Substitutions in a minibinder against a PAS domain-containing protein

A methionine on one strand of the target lay at the heart of the modelled site, beneath the second helix of a 91-residue minibinder. The target was a PAS domain-containing protein from a Deltaproteobacteria bacterium, and the sequence used may represent one domain of it. All structures and binding effects described here were computed, and however plausible, none was measured.

Target sequence: MKVSQRWELEGTEREVLEQICAGITLVDLDGRLRYYNREAARILDRKPEYIGRDVAACHAKQESVERIRGMIRAFEQGRKEPFHWEIERFGRRLLISFSPLAVEGRLVGCIHMAVVKPS

Starting binder sequence: GSSSSEAFSSLLSAFSNSGSIAFLILIQVFQSVYDMLQYFKKKGMDKSEFDELKKVKKESFLKIFKKLKKKYKDSGKDLFEVMYEYFKNLD

The two are predicted to dock like this:
Amino acid sequence: MKVSQRWELEGTEREVLEQICAGITLVDLDGRLRYYNREAARILDRKPEYIGRDVAACHAKQESVERIRGMIRAFEQGRKEPFHWEIERFGRRLLISFSPLAVEGRLVGCIHMAVVKPS
Amino acid sequence: GSSSSEAFSSLLSAFSNSGSIAFLILIQVFQSVYDMLQYFKKKGMDKSEFDELKKVKKESFLKIFKKLKKKYKDSGKDLFEVMYEYFKNLD
Repeated sequence: MKVSQRWELEGTEREVLEQICAGITLVDLDGRLRYYNREAARILDRKPEYIGRDVAACHAKQESVERIRGMIRAFEQGRKEPFHWEIERFGRRLLISFSPLAVEGRLVGCIHMAVVKPS
Repeated sequence: GSSSSEAFSSLLSAFSNSGSIAFLILIQVFQSVYDMLQYFKKKGMDKSEFDELKKVKKESFLKIFKKLKKKYKDSGKDLFEVMYEYFKNLD
């Protein structure tokens, strides 16, 4: 199943995602950002009420976009293990993971997670 | 691949046909948190930094597991047990 629509997250699960102290971004197999929690917005110094830009452009340089697409291809080819790396952005040290997201046993997207590294 | 990983697989399988898409996504987010903590611990993150990160993540998740446990009753119990193993097995 190709997830081409905006993912509707409602109820308790959305409340949990919004309150987690980790930046959670859900990405589809075309590399588009489909969901973006409060911590992810905070980490990148962006606020939801100012959205007039592509959320992907707010999170990634050109090389990061290409890295994400390469990782998606690896998952499509059967890789199950997450990718991990560190970056510095907006004066913060961030720990990043990118992992496959499956629904009913099928790959439908990826979970991008960012956590501020303690000082 | 420990008992934590098997517990998550069992939970995902149990809900694959009857759980909401949002719940399945949340379970995989929790697994992503565990995998990240294990990965950076293995890569030599300073013990002080790791303990602080683990504490912050544990406190954040415990605040919200109560709502999930109440909503999903028996399945929420399983989720709580899986998260308990997360923090027990991170040493």

The binder's second helix initially crossed this methionine, Met113, and reached a target helix bearing Glu13, Val16 and Leu17. Its third helix ran past the target's Cys21 and Pro118. Each step was made on the current lead, the best design up to that point, and compared with it.

Predicted binding to the target improved after the first substitution, S32L. Ser32, in the binder's second helix, had hydrogen-bonded to the target's Ser99 and touched Met113. Leucine gave up that bond but lay against Pro82, Ser97, Ser99, Ile111 and Met113 of the target. Covering this largely nonpolar patch was probably worth more than the serine's polar contact. The variant became the current lead.

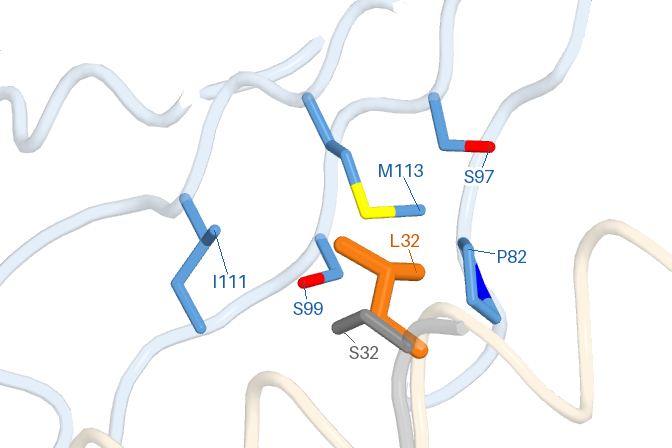
S32L beside target Pro82, Ser97, Ser99, Ile111 and Met113, with the old side chain gray, the new one orange and target residues blue, as in all close-ups. Here and below, any dashes link polar atoms that lie close in one sampled model; the description keeps to bonds found in a majority of the models.

The V56P and I64R variant was predicted to bind the target worse and was set aside. Both positions lay in the binder's third helix. Position 56 only grazed the target's Cys21 either way, while Arg64 kept the isoleucine's contact with target Val16 but lost Ile20. The pose shifted, and binder Lys57 lost its hydrogen bond to the Cys21 backbone. Proline may have distorted the helix, or arginine may have suited the nonpolar surface poorly.

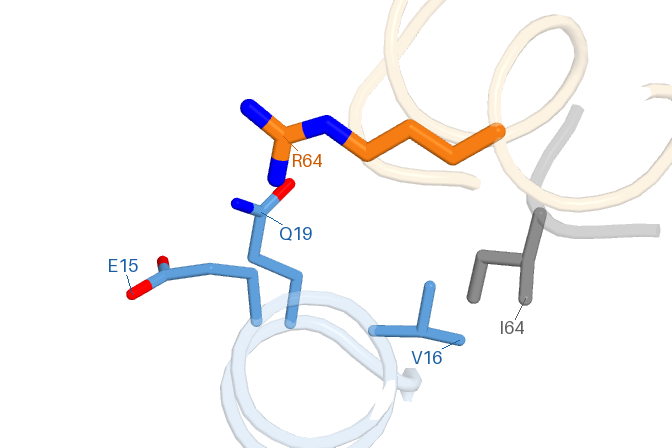
I64R near target Glu15, Val16 and Gln19, with the old binder laid onto the new pose.

With Q28R and L32S in place, the modelled binder underperformed the current lead. Gln28, in the second helix, had rested on the target's Leu101 and hydrogen-bonded to the Ala102 backbone, whereas arginine merely brushed Ile111. Ser32 recovered its bond to target Ser99 but surrendered leucine's broad coverage. That reversal undid the earlier gain, so the cost of arginine alone remained unknown. Neither substitution was kept.

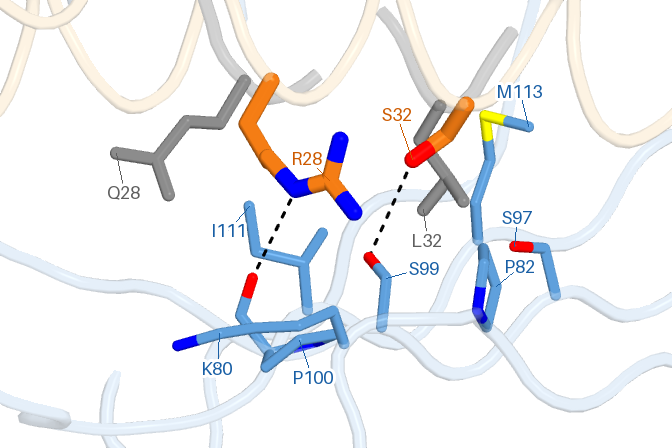
L32S and Q28R with target Lys80, Pro82, Ser97, Ser99, Pro100, Ile111 and Met113.

Computed binding after L26D and V29N was far weaker, and the pair was discarded. In the binder's second helix, Leu26 had lain against target Glu13, Val16 and Leu17, and Val29 against Ile24 and Ile111. The variant could not be placed reliably on the target. Burying polar groups on this hydrophobic surface, with an aspartate near Glu13, was a likely cause.

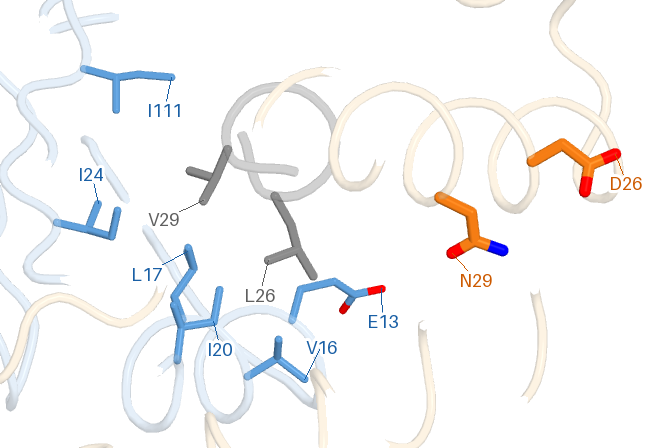
L26D and V29N laid onto the earlier design's pose, with target Glu13, Val16, Leu17, Ile20, Ile24 and Ile111.

With the current lead as the baseline, L26V and Y72F left predicted affinity about level and were not adopted. The shorter Val26 still reached the target's Glu13 and Leu17, and binder Phe30 picked up the Val16 contact it had dropped. In a binder loop, removing the Tyr72 hydroxyl ended a hydrogen bond to target Glu13, and the ring settled against Thr12 and Val16. New packing may have offset the losses.

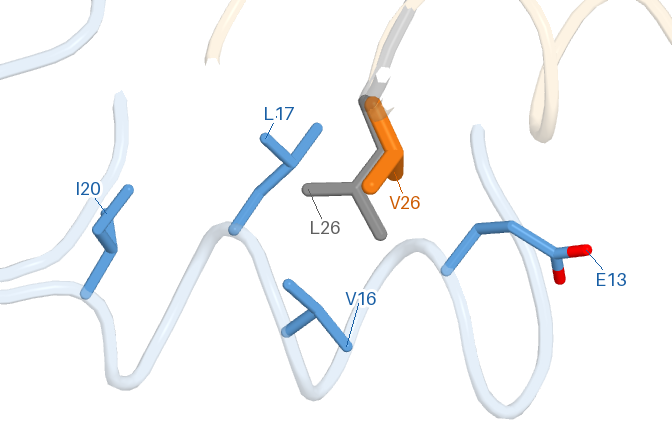
L26V with target Glu13, Val16, Leu17 and Ile20.

The next step added K57Y and G76V, and the computed result was an improvement in binding. Lys57, in the third helix, had hydrogen-bonded to the backbone of target Cys21 and touched Cys21 and Val115. Tyrosine preserved these interactions and also reached Ala22, as a broad ring might on a nonpolar surface. Position 76, in the fourth helix, had no lasting target contact in either form. Tyrosine was thus the likelier contributor, although it was not tested alone. Both substitutions entered the current lead.

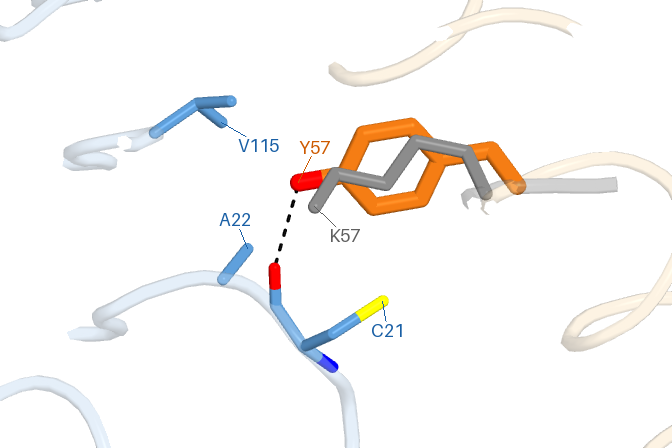
K57Y with target Cys21, Ala22 and Val115.

Predicted binding after L53M was essentially unchanged, and leucine was retained. Both side chains reached from the binder's third helix to the target's Pro118. Some second-helix contacts rearranged without net benefit, and either flexible hydrophobic residue seemed adequate against the proline ring.

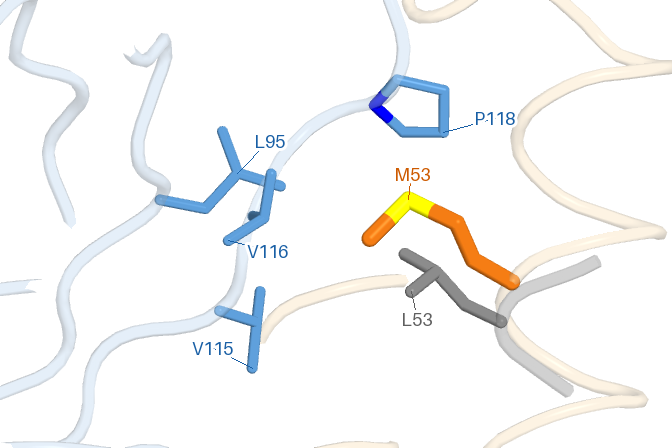
L53M with target Leu95, Val115, Val116 and Pro118.

The M36S and F40I variant was predicted to bind about as well as the current lead, which stayed in place. In the second helix, Met36 had covered target Leu95, Met113 and Val115, whereas serine hydrogen-bonded to Ser97. Phe40 had touched target His84, Trp85 and Leu95, and isoleucine kept only Leu95. The hydrogen bond, together with new packing of binder Tyr39 on Leu95, may have compensated for the smaller side chains.

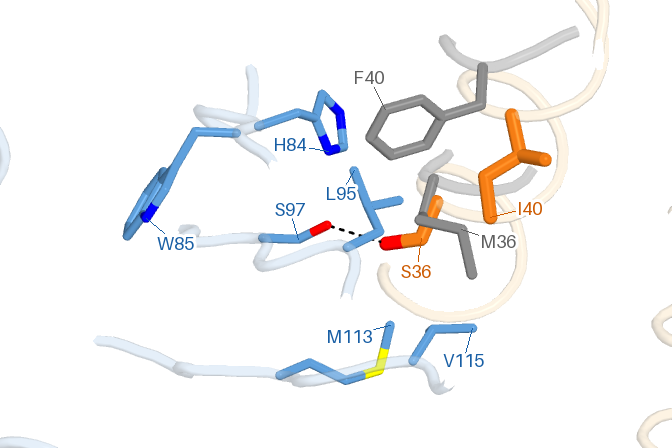
M36S and F40I with target His84, Trp85, Leu95, Ser97, Met113 and Val115.

With M36Q in place, the modelled binder roughly matched the current lead. Glutamine lost methionine's contacts with target Leu95 and Val115 but kept Met113, reached His84 and hydrogen-bonded to Ser97. A polar residue therefore seemed acceptable here when it found a partner. The substitution was not carried forward.

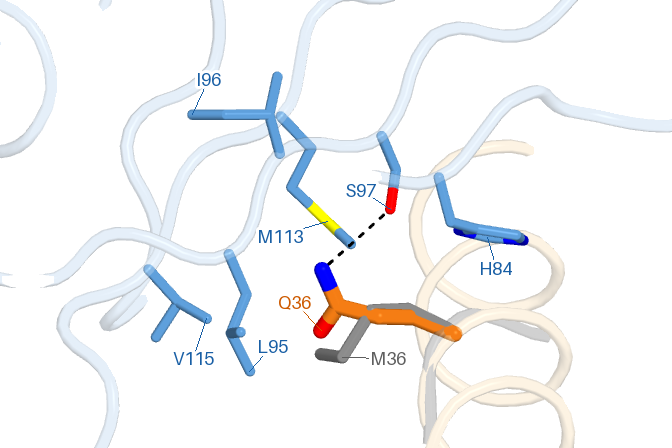
M36Q with target His84, Leu95, Ile96, Ser97, Met113 and Val115.

Computed binding after M36I was weaker, so methionine remained. Isoleucine touched target His84, Leu95, Ile96 and Met113, losing Val115 with no bond to Ser97 in exchange. Farther along the helix, binder Gln28 moved its hydrogen bond from the target's Ala102 backbone to that of Pro100, and binder Val29 left Ile111. The rigid, β-branched side chain may have altered how the helix sat.

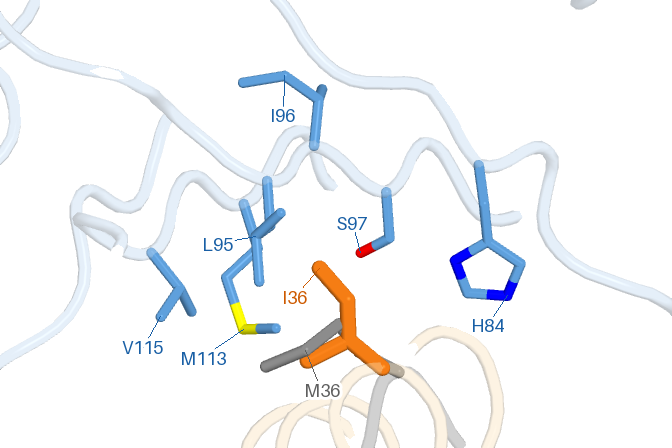
M36I with target His84, Leu95, Ile96, Ser97, Met113 and Val115.

Relative to the current lead, L32E and E49F sharply lowered predicted affinity and were rejected. Glu32 hydrogen-bonded to target Ser97 and still touched Pro82 and Met113, but it lost Ser99 and Ile111 and put a charge on the patch leucine had covered. In the third helix, Glu49 had formed salt bridges with target Arg93 and Lys117 and touched Pro118, while phenylalanine only rested on Lys117. Binder Gln28 again lost its bond to Ala102. Partial burial of the new carboxylate was a plausible cause, though this step could not separate the two substitutions.

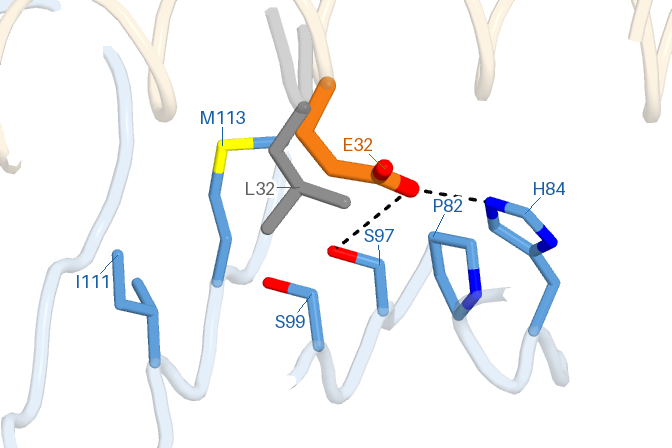
L32E with target Pro82, His84, Ser97, Ser99, Ile111 and Met113.

When the binder took on L26V and M36F, the computed result was little change in binding. Val26 met target Glu13, Val16 and Leu17, and Phe36 met Leu95, Met113 and Val115, just as their predecessors had. Position 36 apparently had room for a ring, so bulk alone was unlikely to explain the isoleucine result. The current lead stood.

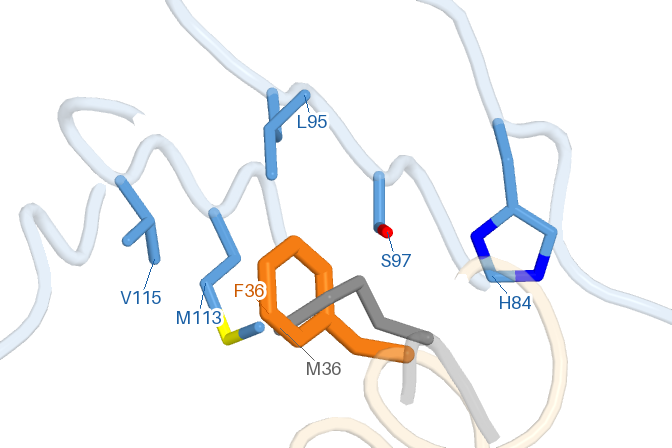
M36F with target His84, Leu95, Ser97, Met113 and Val115.

Predicted binding after F40L stayed about the same, and the substitution was not kept. Like isoleucine before it, leucine held on to the target's Leu95 and gave up His84 and Trp85. The aromatic ring's extra reach at this end of the second helix seemed to add little.

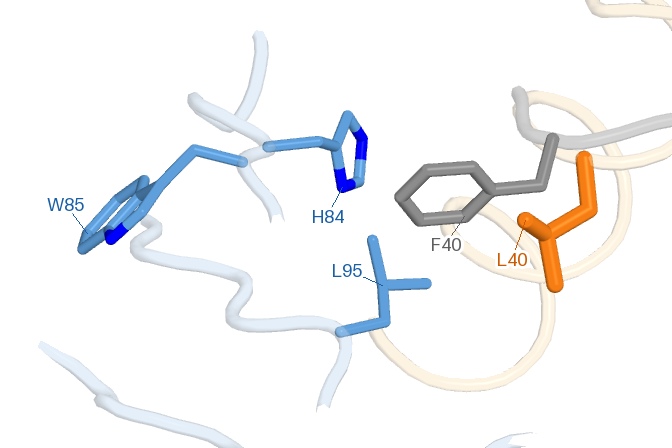
F40L with target His84, Trp85 and Leu95.

The I64G and K67E variant bound about as well in the model and did not replace the current lead. In the third helix, Ile64 had rested on target Val16 and Lys67 on Thr12, and their replacements made only glancing contact. Both positions appeared peripheral. The earlier loss with V56P and I64R was therefore more likely due to the proline, or to arginine's bulk and charge, than to removal of isoleucine.

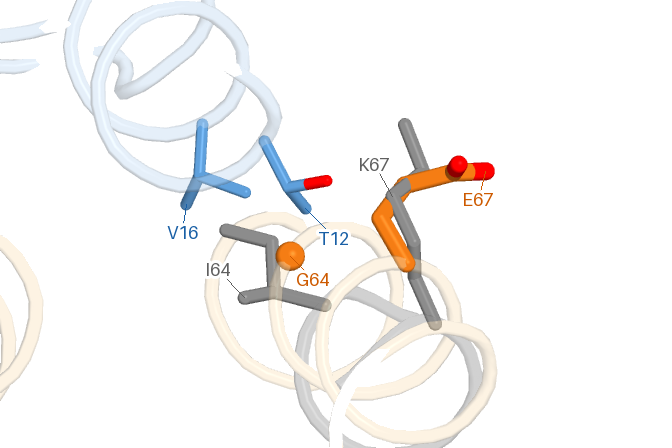
K67E and I64G with target Thr12 and Val16.

With E49M in place, the binder was predicted to perform on a par with the current lead, and glutamate was retained. Methionine kept the packing against target Lys117 and Pro118 but could not form the salt bridges to Arg93 and Lys117. Those ion pairs thus seemed dispensable. This pointed toward Glu32 as the main liability in the L32E and E49F pair, although phenylalanine was never tested alone.

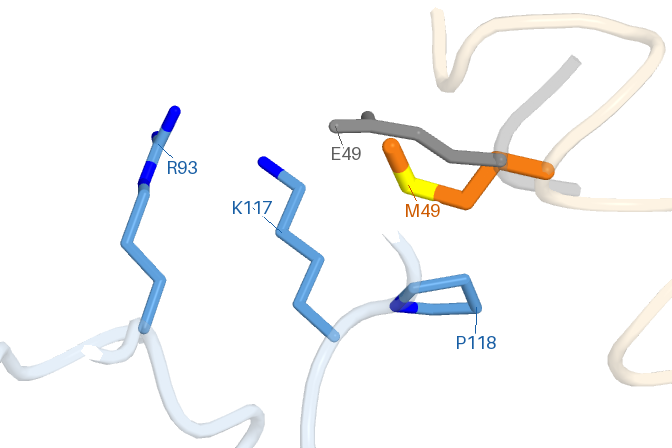
E49M with target Arg93, Lys117 and Pro118.

Computed binding after F23L was stronger, and this variant became the current lead. Phenylalanine and leucine both reached from the second helix to the target's Glu13. Binder Lys71 gained a hydrogen bond to target Thr12, while some light packing elsewhere was lost. These contacts did not clearly explain the gain.

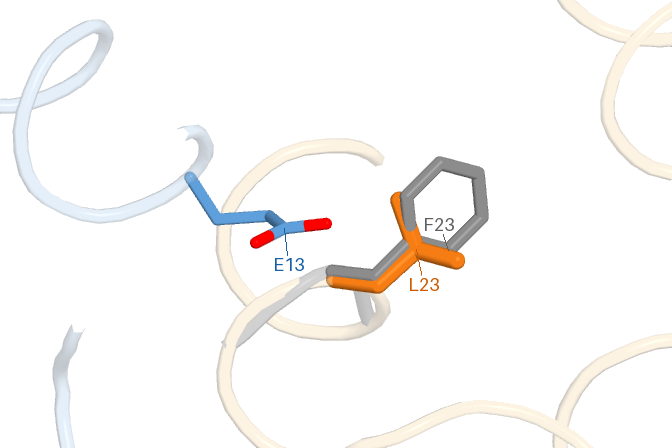
F23L with target Glu13.

The best design overall carried F23L, S32L, K57Y and G76V. It had a confidently modelled interface and was predicted to bind far better than the starting design.

Final binder sequence: GSSSSEAFSSLLSAFSNSGSIALLILIQVFQLVYDMLQYFKKKGMDKSEFDELKKVYKESFLKIFKKLKKKYKDSVKDLFEVMYEYFKNLD

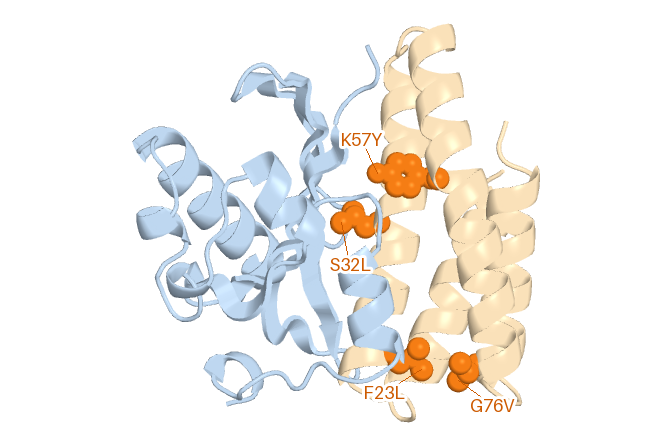
The whole final complex, with the target pale blue, the binder pale orange and side chains that differ from the start as orange spheres.

The predictions favored a hydrophobic core along the binder's second helix: leucine at 32 over target Pro82, Ile111 and Met113, leucine or valine at 26 against the target helix, and valine at 29 on Ile24 and Ile111. They preferred leucine to phenylalanine at binder position 23, and favored tyrosine at 57 beside target Cys21 and Ala22, tested only together with Val76. Gln28 appeared worth keeping, since every variant reported to lose its bond to the target's Ala102 backbone fared worse, though none changed that residue alone. Binder position 36 accepted methionine, glutamine and, in paired substitutions, serine or phenylalanine, while 40, 49, 53, 64 and 67 tolerated some variation. The predictions disfavored isoleucine at 36, serine at 32, and the pairs that put glutamate at 32, polar residues at 26 and 29, or proline and arginine into the third helix.